Client: The target is the lasso peptide biosynthesis B2 protein from an Emticicia species: MPALRKRLFAEAVCTSAIVKFSLLFMPFNKVSRWLGNRNLQVSETQIPSEKDIYLVETQKALKLCDKYTPWPTECYTQALTAKILLHKRAINSVLYIGFKKGENNHFEGHAWLISQSHVITGHCDFSQYQVHSFFS

My starting nanobody, numbered sequentially along the chain, is: EVQLVESGGGLVQPGGSLRLSCAASDYTFSIIVMGWYRQAPGKGREFVAAILSSGNTEYADSVKGRFTISRDNSKNTVYLQMNSLRAEDTAVYYCAALSRAGGLRDYWGQGTQVTVSS

In silico complex, binder last:
């Protein structure tokens, strides 16, 4: 679907820019509205089959956005952007935040987004991270 | 943006005590973990102690039993009580935090000097 891919790419670019600037320049309490309910386990409702394409195309849109935009997008920006895009389509997703002590003298955090048992953003070796919180 | 301000460093004799404080500027739930690293002259920074937003604590082996990390949630402040200080504890102590503000990043204070005269 070339038209859908172009639309989602445009939305990803715009949304990630808004998220990136908000994370840098706004108080976090305003940004936190995009996260949803902290540490609340919600039964994942199966989505209609016609919406499955949004999962795949959102993954692709975030990868394209990261590749072709001049601003760096880190894991938290990507996860939050993807969550917003899926939320617009009434697709539930869970944003996870984990951390580990870094071997190189710093705390390391990671954020990832899961929807319908798919990793939408932030795929990695999750066993390296202790989950701190999640948002549904 | 998170700003971290340390205080409480100074000069102390071996066997003495000091209490370090670190205040964070933002009071939101953005902070995931706060703690302390230290850097002795000619060495890299090393982990000292951490306290999670859950209250769980973690310590480097070299300070277990001598140092205690605690927090005051009402002031978003973390304390490091340092007892039985030794010459090898001499370092610049940095408050550090992992925060969702700024995109899930670690933040650092300016550092405070702790000197234990041998």
């Amino acid at each position: 679907m070339p038209a859908l891919r172009k639309r989602l790419f445009a939305e990803a670019v715009c949304t990630s820019a808004i998220v990136k600037f908000s994370l840098l320049f706004m108080p976090f309490n305003k940004v936190s509205r995009w996260l949803g309910n902290r540490n609340l386990q919600v039964s994942e409702t199966q989505i209609p089959s016609e919406k499955d394409i949004y999962l795949v195309e959102t993954q692709k849109a975030l990868k394209l956005c990261d590749k072709y935009t001049p601003w760096p997008t880190e894991c938290y920006t990507q996860a939050l952007t993807a969550k917003i895009l899926l939320h617009k389509r009434a697709i539930n997703s869970v944003l996870y935040i984990g951390f580990k002590k870094g071997e190189n003298n710093h705390f390391e955090g990671h954020a990832w987004l899961i929807s319908q048992s798919h990793v939408i953003t932030g795929h990695c070796d999750f066993s390296q991270y202790q989950v701190h919180s999640f948002f549904s | 943006e998170v700003q971290l301000v340390e205080s409480g460093g100074g000069l102390v004799q071996p066997g003495g005590s000091l209490r370090l404080s670190c205040a964070a500027s933002d009071y939101t739930f953005s902070i995931i973990v706060m703690g302390w690293y230290r850097q002795a002259p000619g060495k890299g920074r090393e982990f000292v102690a951490a306290i999670l937003s859950s209250g769980n604590t973690e310590y480097a082996d070299s300070v277990k039993g001598r140092f205690t990390i605690s927090r005051d949630n009402s002031k978003n402040t973390v304390y490091l009580q340092m007892n039985s200080l030794r010459a090898e504890d001499t370092a610049v102590y940095y408050c550090a935090a992992l925060s969702r503000a700024g995109g899930l990043r670690d933040y650092w204070g300016q550092g405070t000097q702790v000197t234990v005269s041998s």

Consultant: Every structure and outcome here is a computed prediction, with no binding measurements behind it.

Client: Binder Leu98, in CDR3, rests against target Phe99, Phe107 and Gly109. How would you rate L98K: helps, hurts, or neutral?

Consultant: It is predicted to hurt badly, so the starting design remains the parent sequence. The mutant has no reliable placement on the target, probably because lysine brings a charge into a greasy, aromatic patch.

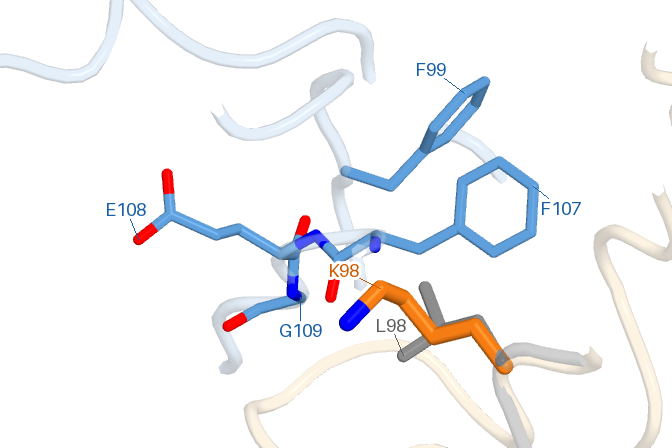
L98K overlaid on the parent pose near target Phe99, Phe107 and Gly109, with the old side chain gray, the new one orange and target residues blue. Throughout, dashed lines are the polar contacts of just the one model drawn; only those that persist from model to model count as bonds in the text.

Client: Gly102, in CDR3, shares a backbone-to-backbone hydrogen bond with target Leu23. Is G102L worth synthesizing if my goal is tighter binding?

Consultant: No, predicted binding is far worse, and the edit is dropped. No dependable pose emerges to show why. A branched, nonpolar side chain may fit poorly at this point in the loop.

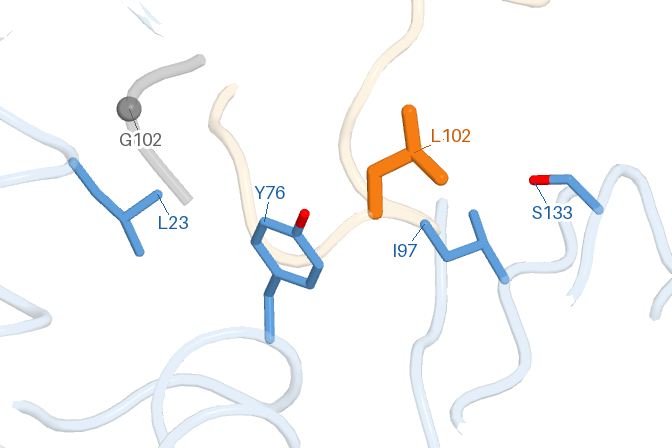
G102L overlaid on the parent pose, with target Leu23, Tyr76 and Ile97.

Client: Arg100, in CDR3, touches target Phe28, Tyr76 and Ile97 and lies near target Arg38. Is the binder improved by R100L?

Consultant: It appears so in the predictions, and this becomes the parent sequence. Leu100 keeps that packing and adds target Phe135. Binder Phe29 and Ile32 gain backbone hydrogen bonds to target Arg38 and His132, respectively, though binder Gly102 loses its bond. Leucine likely suits this hydrophobic patch while removing repulsion between positive charges.

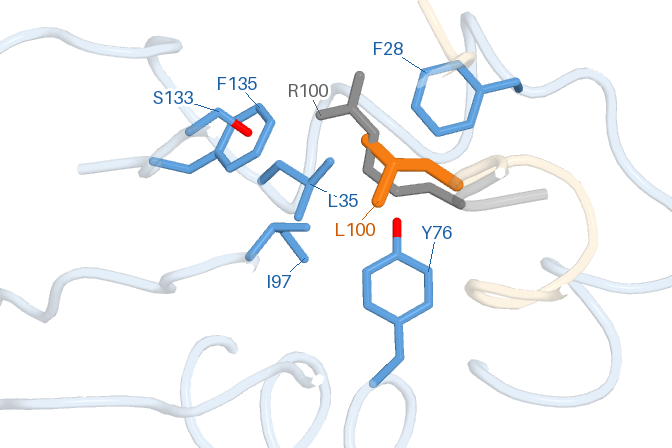
R100L among target Phe28, Tyr76, Ile97 and Phe135.

Client: In CDR3, Ala96 contacts target Phe107, Gly103 grazes target Leu23 and Tyr76, and Leu104 meets target Tyr76, Ile97, Gly109 and His110. Together, A96I, G103I and L104Y would impair recognition. True?

Consultant: True, predicted recognition is severely impaired, so the parent sequence stays. The mutant finds no convincing binding position. Every edit adds bulk, which suggests crowding, but none can be blamed individually.

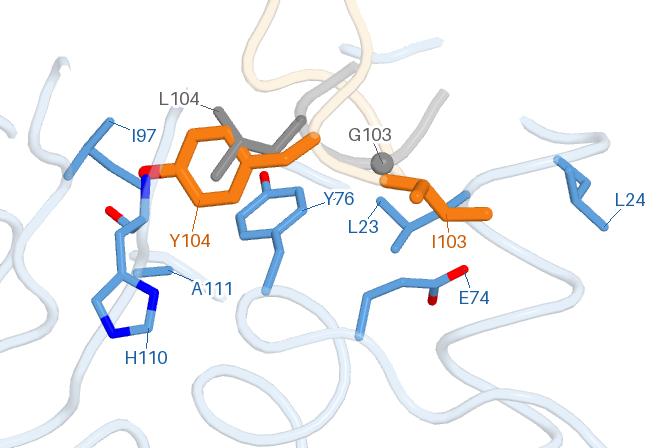
L104Y and G103I overlaid on the parent pose, with target Leu23, Tyr76, Ile97 and His110.

Client: Leu52, in CDR2, touches target Phe99 and His132. In CDR3, Leu100 occupies its hydrophobic patch and Ala101 brushes target Phe28. Suppose L52A, L100R and A101S were introduced. What would happen to binding?

Consultant: It is expected to weaken greatly, and the mutant is set aside. Ala52 retains only target Phe99, Arg100 loses target Ile97 and Phe135, and Ser101 makes no lasting contact. Binder Phe29 also loses its bond to target Arg38. Undoing the helpful leucine edit is a plausible cause, though the other edits may contribute.

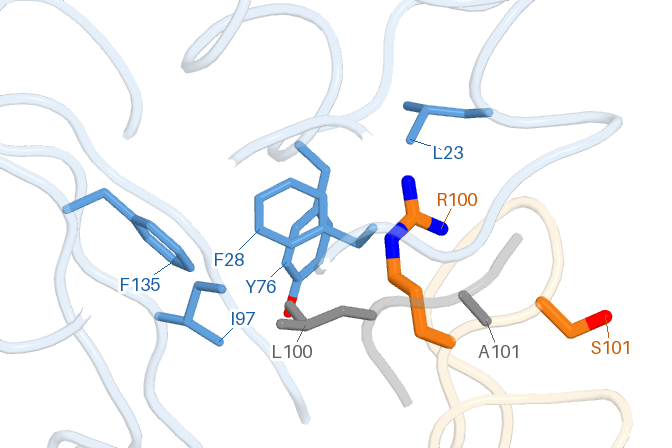
L100R and A101S with target Phe28, Tyr76, Ile97 and Phe135.

Client: Binder Asp106, in CDR3, lies against target His106. Does D106N help, hurt, or make no difference?

Consultant: It is neutral in the predictions and is not kept. Asn106 adds packing against target Phe107 and a hydrogen bond to its backbone, plausibly because an amide can donate where a carboxylate cannot. Binder Leu104 loses target Ile97, which may offset the gain.

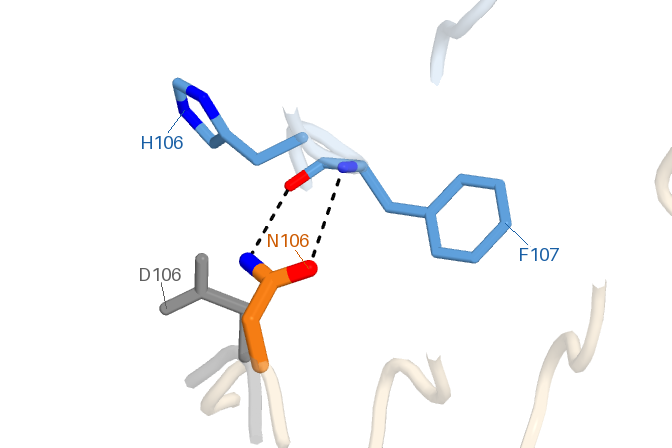
D106N beside target His106 and Phe107.

Client: Binder Gly102 now only skims target Leu23. Is G102R worth making for tighter binding?

Consultant: Probably not; modelled binding looks unchanged, so the parent sequence stands. Arg102 hydrogen-bonds to the backbone of target Leu23, Leu24 and Met26 and leans on Leu24, while binder Leu100 gains a backbone bond to target Tyr76. Those bonds may explain why arginine is tolerated where leucine is not, although the parent sequences differ. The contacts don't explain the lack of improvement.

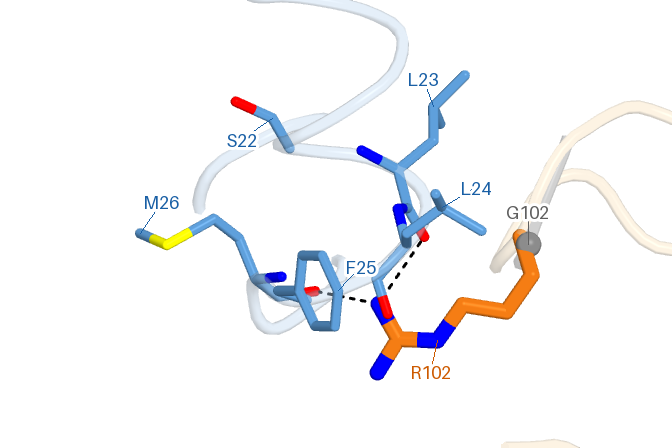
G102R alongside target Leu23, Leu24 and Met26.

Client: Binder Leu52 still contacts target Phe99 and His132, Gly102 is at the edge of target Leu23, and Asp106 meets target His106. Is the binder improved by combining L52A, G102R and D106N?

Consultant: The predictions say so, and all three enter the parent sequence. Ala52 touches target His132, Arg102 bonds to the backbone of target Leu23 and Met26, and Asn106 to that of target Phe107. Binder Ile31 and Leu100 gain backbone bonds to target Arg38 and Tyr76, while binder Ile32 and Ser53 lose their bonds to target His132. A smaller residue 52 may let the binder settle differently, but the credit belongs to the combination.

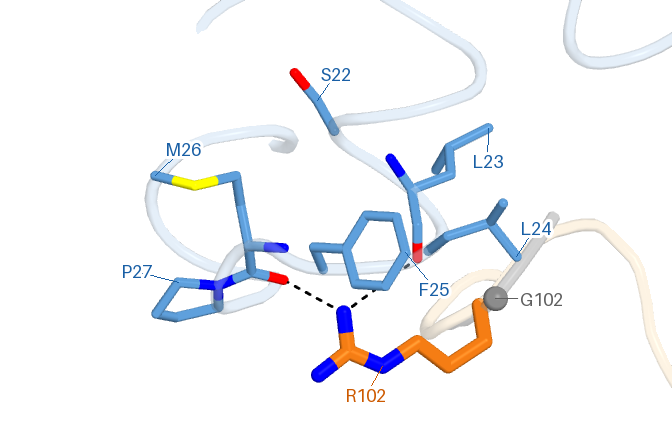
G102R in the combined mutant, with target Leu23, Leu24, Met26 and Pro27.

Client: Binder Asn106 sits against target His106 and Phe107, bonding to the latter's backbone. N106S would impair recognition. True?

Consultant: True, computed recognition suffers, so Asn106 stays. Ser106 hardly reaches either residue, and binder Arg45 loses its bond to the backbone of target Asn105. Serine is probably too short to replace the amide.

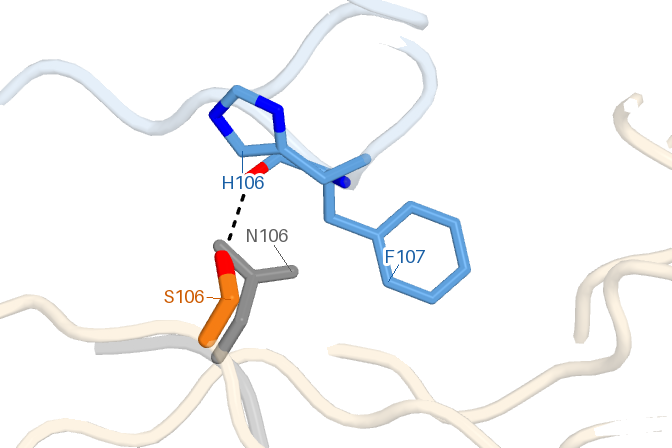
N106S next to target His106 and Phe107.

Client: In CDR1, Tyr27 contacts target Phe28, and Val33 target Phe99 and Phe107. Ser53, in CDR2, lightly touches target Arg38, His132 and Ser133. What would happen to binding with Y27V, V33I and S53F?

Consultant: It is predicted to weaken, so none is kept. Val27 has no stable contact, Ile33 keeps the same partners, and Phe53 lies against target Arg38. Binder Glu58 stops packing against target Lys101. Losing the aromatic contact at binder position 27 may matter, but this mutant doesn't isolate it.

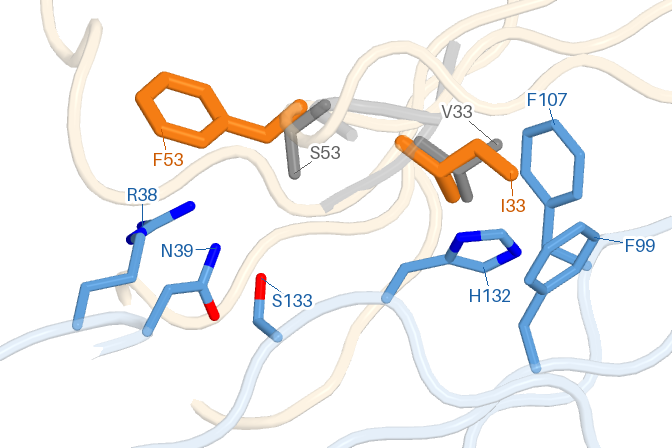
V33I and S53F with target Arg38, Phe99, Phe107 and His132.

Client: Binder Ala52 touches target His132. How does A52E rate: helpful, harmful, or neutral?

Consultant: Harmful, by prediction, so alanine remains. Glu52 contacts target Phe99, forms a salt bridge with target Lys101 and hydrogen-bonds to target Gln130. However, binder Glu58 loses its own bond to Gln130, binder Phe47 leaves Lys101, and binder Ile31 loses its bond to target Arg38. The new glutamate may simply compete for partners already engaged.

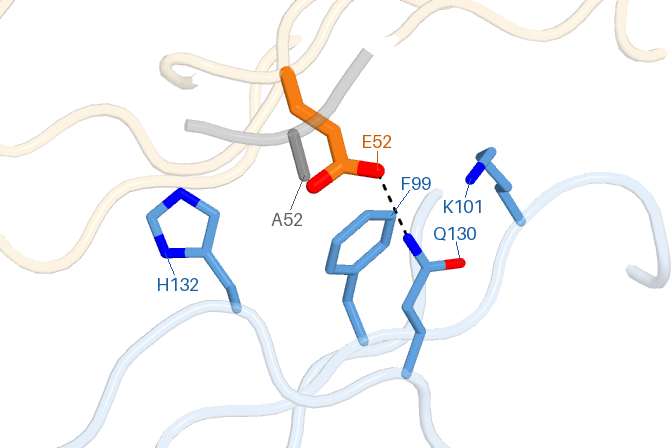
A52E among target Phe99, Lys101, Gln130 and His132.

Client: Gly103, in CDR3, makes glancing contact with target Leu23 and Tyr76. Is G103D worth synthesizing?

Consultant: No, it is expected to bind worse, and glycine stays. Asp103 forms a salt bridge with target Lys20 but presses against target Leu23 and the negatively charged Glu74. Binder Tyr27, Ile31 and Ala52 lose contacts, while Ile32 and Ser53 regain target His132. Repulsion and this rearrangement may outweigh the salt bridge.

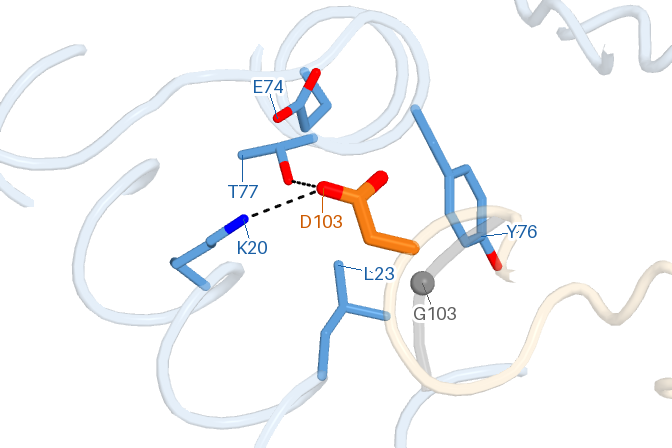
G103D near target Lys20, Leu23, Glu74 and Tyr76.

Client: Met34, in CDR1, scarcely reaches target Phe107. Does M34N improve the binder?

Consultant: It appears not; predicted binding worsens, and the edit is dropped. Asn34 is just as peripheral, so the contacts offer no explanation. This position usually faces a nanobody's core, which asparagine may suit poorly.

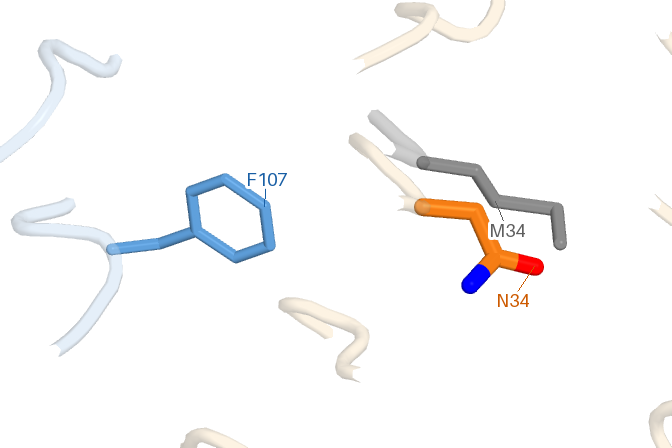
M34N with target Phe107.

Client: Ser30, in CDR1, rests on target Phe28. Is it true that S30M would impair recognition?

Consultant: True, according to the predictions, so serine is retained. Met30 still meets target Phe28, but binder Tyr27 no longer does. Binder Ile31 and Tyr37 lose hydrogen bonds to target Arg38 and Phe107, although contacts with target His132 return. The longer side chain may displace its neighbours.

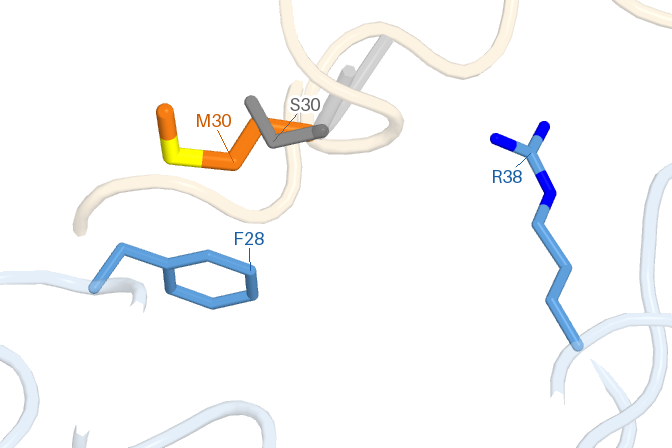
S30M beside target Phe28 and Arg38.

Client: Suppose binder Met34, with its faint contact to target Phe107, takes the edit M34T. What would happen to binding?

Consultant: It is predicted to improve, and this becomes the parent sequence. Thr34 itself remains marginal to the interface. Binder Phe29 gains packing against target Ser32 and Arg38, and binder Tyr37 bonds to the backbone of target Lys101, though binder Glu58 loses its packing there. The benefit is probably indirect: threonine's branched side chain favors a beta strand more than asparagine's does.

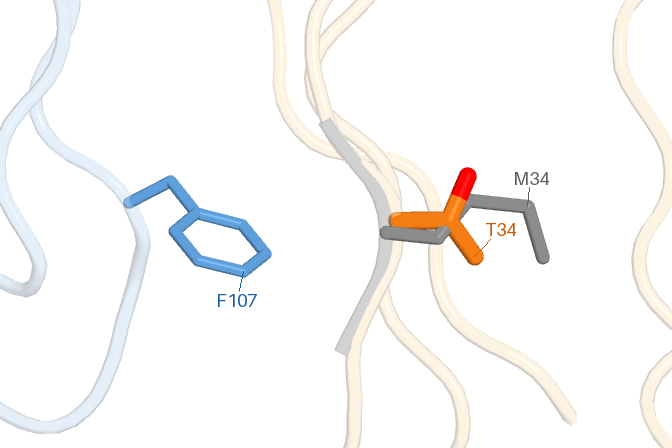
M34T with target Phe107.

Client: Which design comes out best overall?

Consultant: The one carrying M34T, L52A, R100L, G102R and D106N, predicted to be far better than the start, with a confidently modelled interface: EVQLVESGGGLVQPGGSLRLSCAASDYTFSIIVTGWYRQAPGKGREFVAAIASSGNTEYADSVKGRFTISRDNSKNTVYLQMNSLRAEDTAVYYCAALSLARGLRNYWGQGTQVTVSS

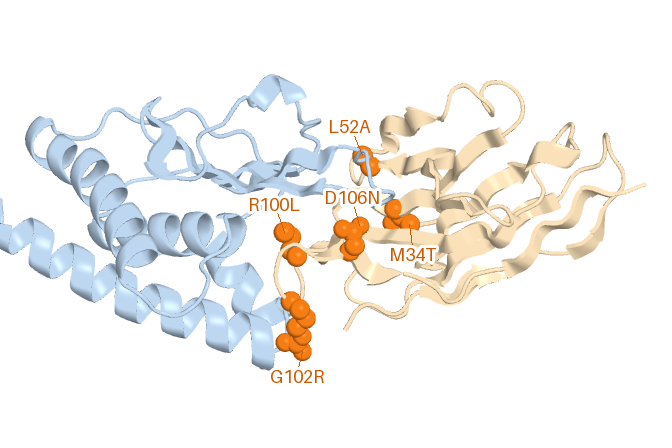
The final complex, with the target pale blue, the binder pale orange and side chains that differ from the start as orange spheres.

Client: What does this target want from a binder?

Consultant: The predictions favor a hydrophobic CDR3 centre: Leu98 against target Phe107, Leu100 among target Phe28, Tyr76, Ile97 and Phe135, and Leu104 beside target Tyr76. Binder Tyr27 and Phe29 add aromatic contacts with target Phe28, while framework Tyr37, Arg45, Phe47 and Glu58 hold the target's stretch from Lys101 to Phe107.

Around that centre, they favor hydrogen-bond donors long enough to reach the target's backbone, binder Arg102 and Asn106, in combination with a small Ala52. Threonine is preferred at binder position 34.

They disfavor positive charge at binder positions 98 and 100, acidic residues at 52 and 103, leucine at 102, serine at 106, methionine at 30, asparagine at 34, and enlarging 96, 103 and 104 together. A new salt bridge or hydrogen bond is best judged alongside whatever contacts it displaces.